The target is the putative PTS IIA-like nitrogen-regulatory protein PtsN from Pelosinus.

Target sequence: MIIHESLIELNVTSKNKNEIIEHLTRKAVELGRVSDVAGYMQAVLAREELFSTAIGYGIAIPHGKSSYVQEPFIAFAKSQEAFSWDKRTDQEVRLIFLIGVPEEKANNLHLKILANISRGLMNDSYRERLVQATSAAEIVAIFGEMGL

Starting nanobody binder, numbered sequentially along the chain: QVQLVESGGGSVQAGGSLRLSCAASGQTDLILAMGWFRQAPGKEREGVAALNVYLRKTYYADSVKGRFTVSLDNAKNTVYLQMNSLKPEDTALYYCAASHEFASNADWSKIVDYWGQGTQVTVSA

All structures and binding effects described here came from computation, not measurement.

The first design paired D29W in CDR1 with D107F in CDR3. Binder Asp29 had only grazed target Ala115 and Arg119, and binder Asp107 had brushed target Phe51. Against the incumbent, here the starting sequence, the pair was predicted to make a poorer binder. Both rings remained peripheral, so they probably added exposed hydrophobic surface for little return.

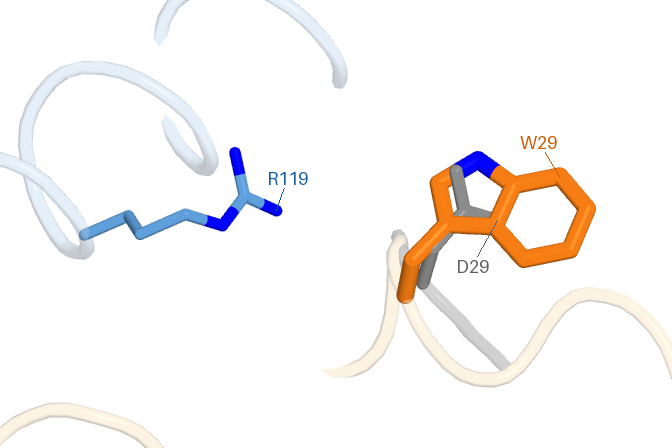
D29W near target Arg119, with the old side chain gray, the new one orange and target residues blue. These views use one predicted model apiece and draw its polar contacts as dashes; the text counts only contacts that most of the models share.

W108F changed a CDR3 tryptophan that lay against target Phe51. With it applied, binding was presumably maintained, and the incumbent stayed. Phenylalanine kept the contact, suggesting that a single ring was enough.

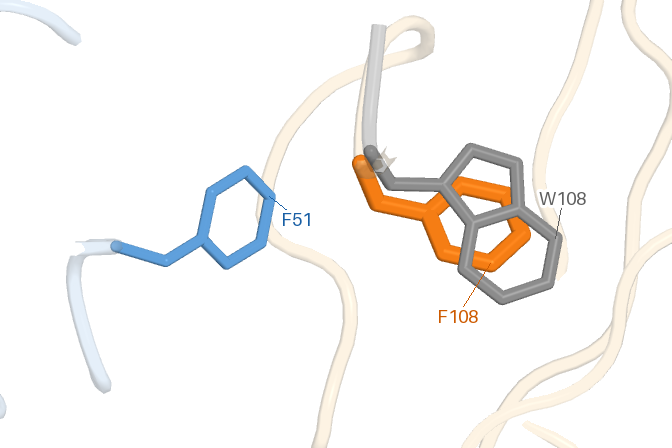
W108F beside target Phe51.

K57R replaced a CDR2 lysine that skimmed target Ile55 and Tyr57. In the model, this variant engaged the target about as strongly as the incumbent did and was not kept. Arginine formed a hydrogen bond to target Gln91, perhaps worth little because water competes for such bonds.

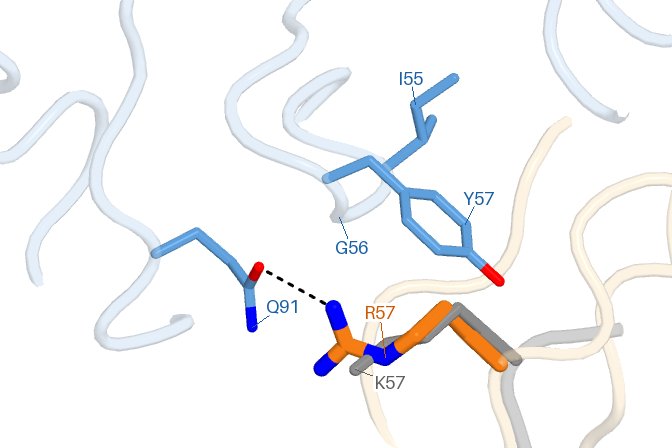
K57R with target Ile55, Gly56, Tyr57 and Gln91.

I111M altered a CDR3 isoleucine resting on target Leu50 and Phe51. The binder was expected to grip about as tightly as the incumbent, which remained. Methionine touched target Arg47 and Phe51, while binder Glu101 stopped packing against Arg47 and binder Lys110 left Leu50. Gains and losses apparently cancelled.

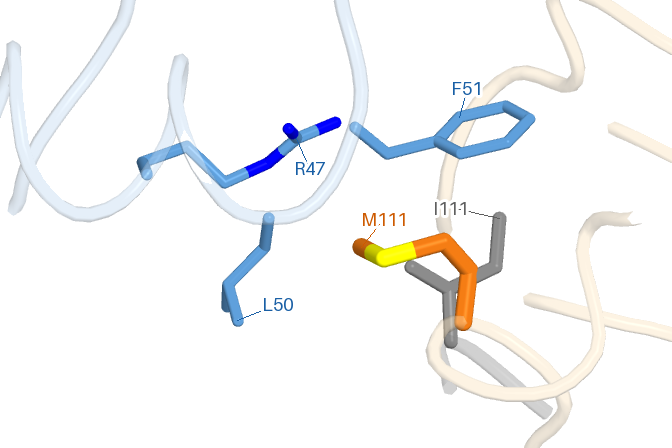
I111M with target Arg47, Leu50 and Phe51.

The next design combined L30N and A103R. Binder Leu30 in CDR1 had nestled against helical target residues Leu111 and Lys112, while binder Ala103 in CDR3 hardly reached target Phe51. The pair was predicted to leave a far poorer binder. The complex could not be modelled reliably, so losing a hydrophobic contact and introducing a bulky charge were only possible explanations.

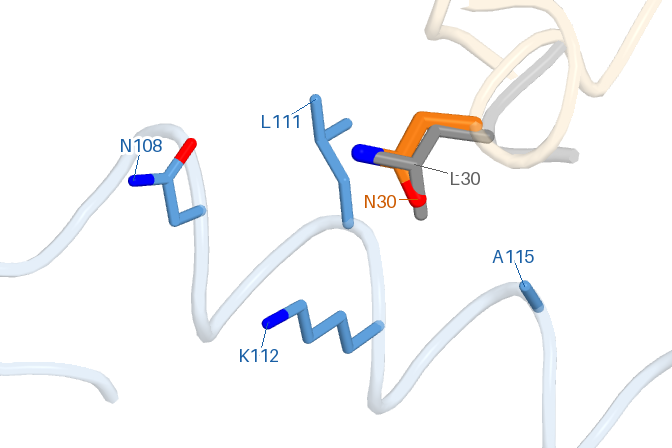
L30N with target Asn108, Leu111, Lys112 and Ala115.

S104R enlarged a CDR3 serine that sat against target Phe51. With this swap, binding was presumably reduced. Arginine still met Phe51, but binder Leu55 lost target Leu121, hinting that the long side chain shifted the fit elsewhere.

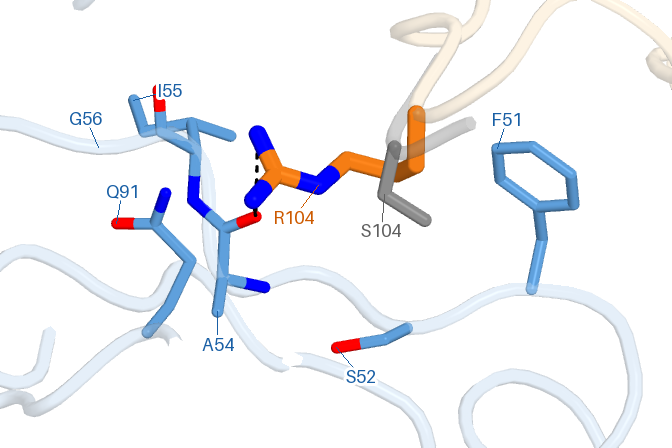
S104R with target Phe51, Ser52, Ala54, Ile55, Gly56 and Gln91.

W108Y revisited the binder tryptophan on target Phe51. The variant was computed to engage about as strongly as the incumbent and was set aside. Tyrosine preserved the contact, as phenylalanine had, so any of these aromatic rings seemed to serve.

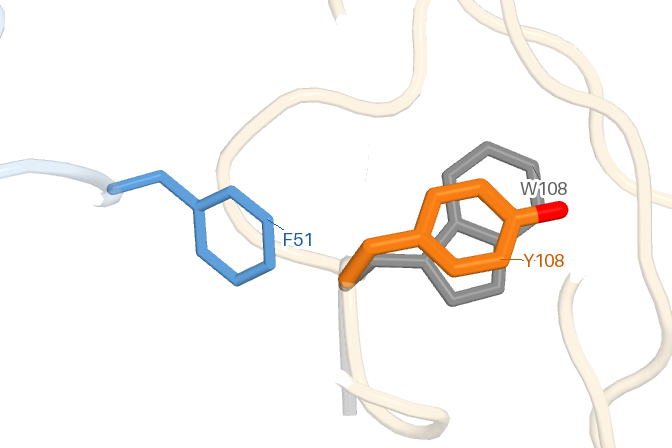
W108Y beside target Phe51.

F102H exchanged a CDR3 phenylalanine lodged against target Ile55, Ile61, Leu114 and Ser118. Once it was made, the binder was predicted to grip far more tightly, and this design became the incumbent. Histidine kept Ile55 and Ser118 and added a hydrogen bond to Ser118. It gave up Ile61 and Leu114, and binder Glu101 lost its packing against target Arg47 but kept their salt bridge. Although the site looked hydrophobic, a smaller ring able to pair with the serine hydroxyl probably suited it better.

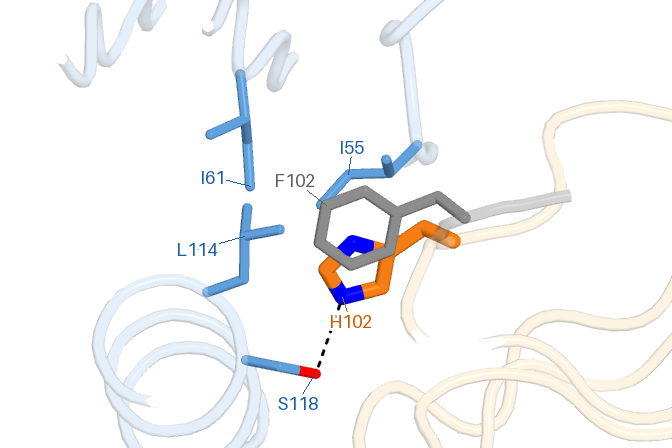
F102H with target Ile55, Ile61, Leu114 and Ser118.

L30K changed the binder leucine lying on target Leu111 and Lys112. Against the new incumbent, it was predicted to give a poorer binder. Lysine touched both residues still, but it was a less hydrophobic partner for Leu111, and its charge may have repelled Lys112.

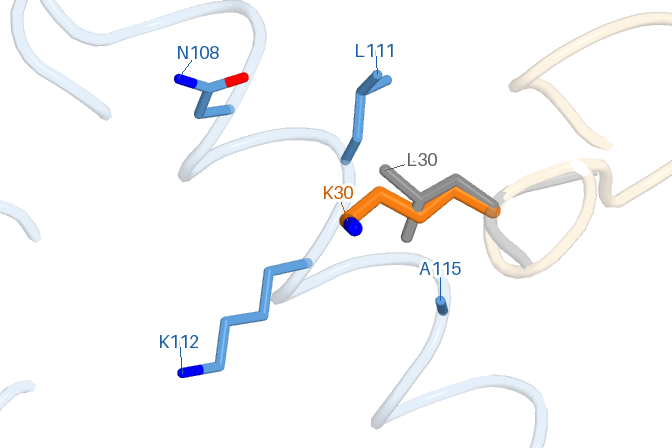
L30K with target Asn108, Leu111, Lys112 and Ala115.

L55G and R56S came together in CDR2. Binder Leu55 had packed against target Ile55, Tyr57 and Leu121, with a backbone hydrogen bond to Tyr57, which binder Arg56 only brushed. With both applied, binding was presumably weakened. Glycine merely grazed target Tyr57 and Met122, and serine stayed marginal. Binder Asp29 also lost a backbone hydrogen bond to target Arg119, and binder His102 its packing against target Ser118. Removing the leucine was a plausible cause, though neither swap was tried alone.

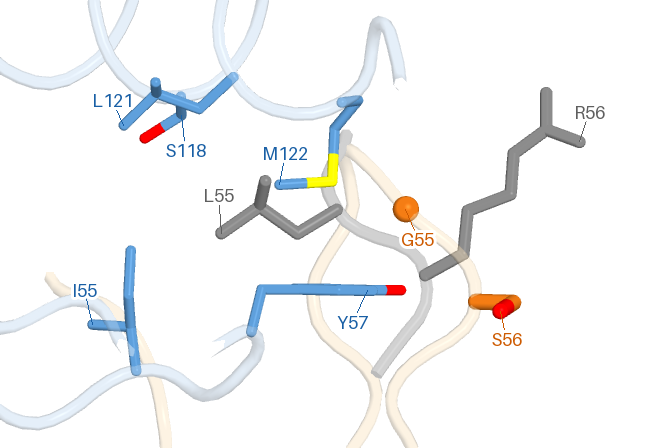
L55G and R56S with target Ile55, Tyr57, Ser118, Leu121 and Met122.

Another design joined A33S to K57R. Binder Ala33 in CDR1 had no lasting contact with the target, and binder Lys57 lightly touched target Ile55 and Tyr57. The variant was modelled as engaging more strongly than the incumbent, and both swaps were carried forward. Ser33 made no steady contact either, while Arg57 now lay against target Gly56 and Tyr57. Binder Tyr59 lost its hydrogen bond to target Gln91, and binder Ser104 lost both target Phe51 and a hydrogen bond to the backbone of target Ser52. These contacts did not clearly explain the gain.

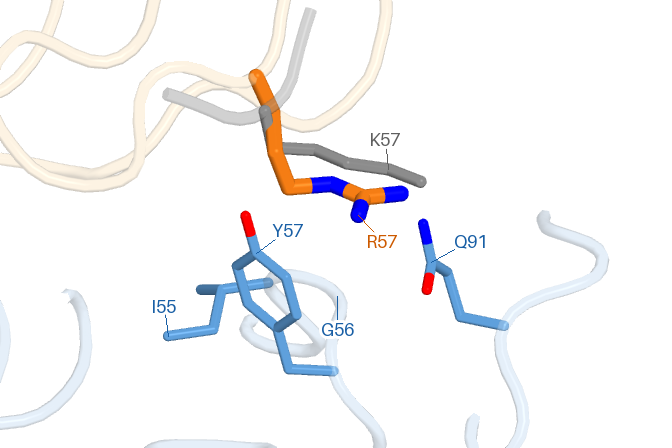
K57R with target Ile55, Gly56, Tyr57 and Gln91.

E101W and A103N both altered CDR3. Binder Glu101 had formed a salt bridge with target Arg47 and a hydrogen bond to target His63, while binder Ala103 skimmed target Phe51. The binder was expected to grip far more loosely than the incumbent. Tryptophan packed against target Arg47, His63, His110 and Leu114, and asparagine against Phe51. The wider contact probably could not repay the lost polar pairings, although the asparagine may also have contributed.

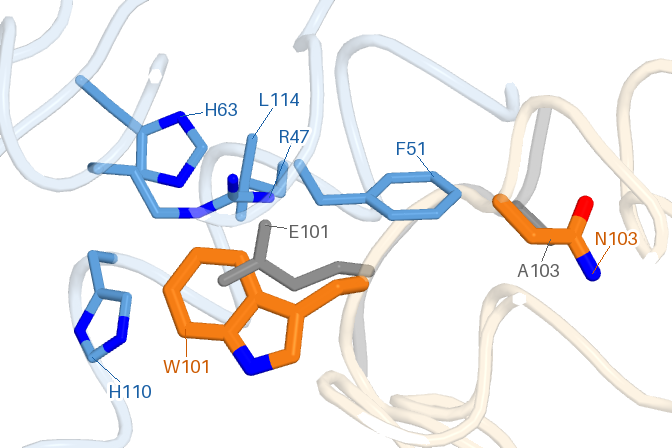
E101W and A103N with target Arg47, Phe51, His63, His110 and Leu114.

Y54I and L55V changed neighbours in CDR2. Binder Tyr54 had covered target Ser118, Arg119 and Met122 and hydrogen-bonded to Arg119. Binder Leu55 had touched target Ile55, Tyr57, Ser118 and Leu121, with its backbone bonded to Tyr57. The pair was predicted to yield a poorer binder. Isoleucine met target Ala115, Ser118 and Arg119, valine met target Tyr57 and Met122, and both hydrogen bonds vanished. Elsewhere, binder Leu30, Glu101 and Ser104 gained packing, but binder Asp29 lost its bond to Arg119 and binder Arg57 left Tyr57. The shorter, branched side chains probably seated the loop less well.

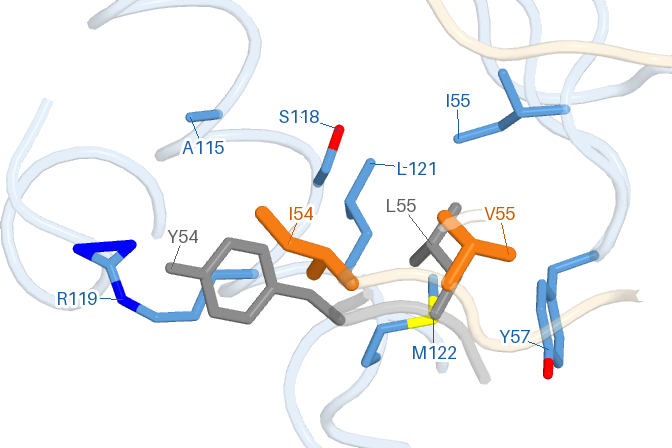
Y54I and L55V with target Ile55, Tyr57, Ala115, Ser118, Arg119, Leu121 and Met122.

N52Q lengthened a CDR2 asparagine that had no stable contact with the target. With it applied, binding was presumably enhanced, and the design became the incumbent. Glutamine hydrogen-bonded to the backbone of target Ile55, its extra methylene probably bringing the amide within reach.

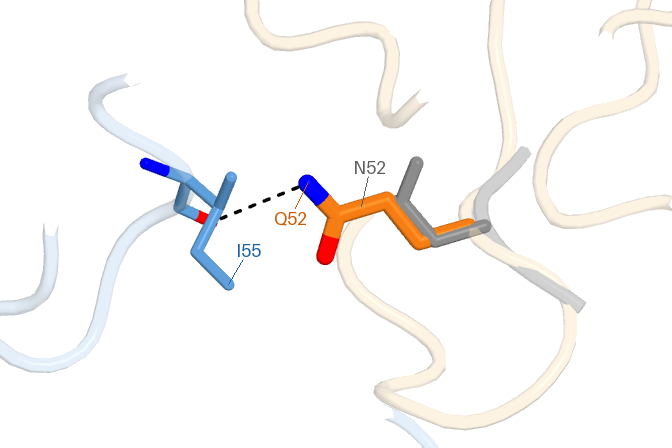
N52Q beside target Ile55.

R57K reverted the binder arginine resting on target Gly56 and Tyr57. The variant was computed to engage about as strongly as the incumbent, so arginine stayed. Lysine made the same contacts. Since K57R alone had also been neutral, the earlier paired gain probably owed more to A33S, perhaps through an effect on loop shape.

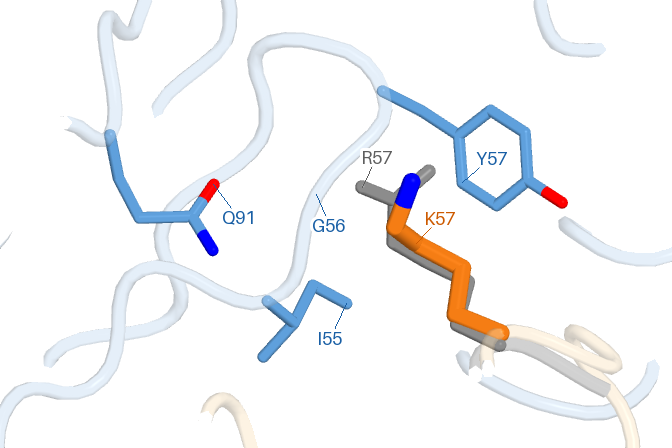
R57K with target Ile55, Gly56, Tyr57 and Gln91.

The best design carried A33S, N52Q, K57R and F102H. It was predicted to bind far better than the starting nanobody, and its interface was modelled with confidence.

Its sequence: QVQLVESGGGSVQAGGSLRLSCAASGQTDLILSMGWFRQAPGKEREGVAALQVYLRRTYYADSVKGRFTVSLDNAKNTVYLQMNSLKPEDTALYYCAASHEHASNADWSKIVDYWGQGTQVTVSA

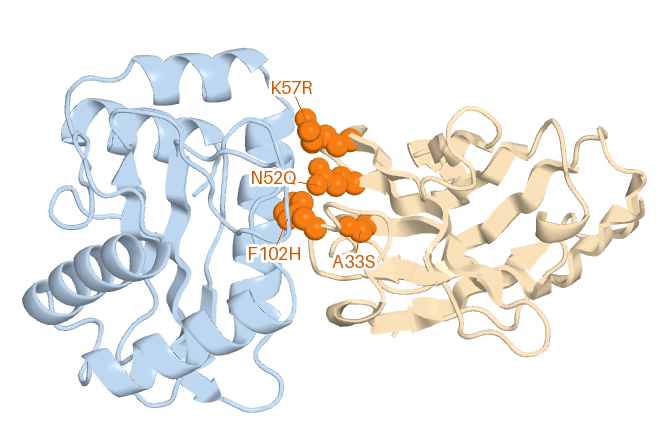
The whole final complex, with the target pale blue, the binder pale orange and side chains that differ from the start as orange spheres.

The predictions favored well-placed polar groups amid hydrophobic packing. On the binder, that meant histidine at 102 to pair with target Ser118, glutamine at 52 to reach the backbone of target Ile55, and serine at 33, probably acting indirectly. Leucine at 30 suited target Leu111 and Lys112. Designs also fared better when they kept binder Glu101 facing target Arg47 and His63, binder Tyr54 on target Arg119, and binder Leu55 against target Ile55, Tyr57 and Leu121, though these three were changed only in paired swaps.

Other binder positions were permissive: 108 accepted any aromatic tried against target Phe51, 111 took isoleucine or methionine, and 57 took lysine or arginine. The predictions disfavored lysine at 30, arginine at 104, shrinking 54 and 55 together, adding aromatics at both 29 and 107, and trading the salt bridge for bulk.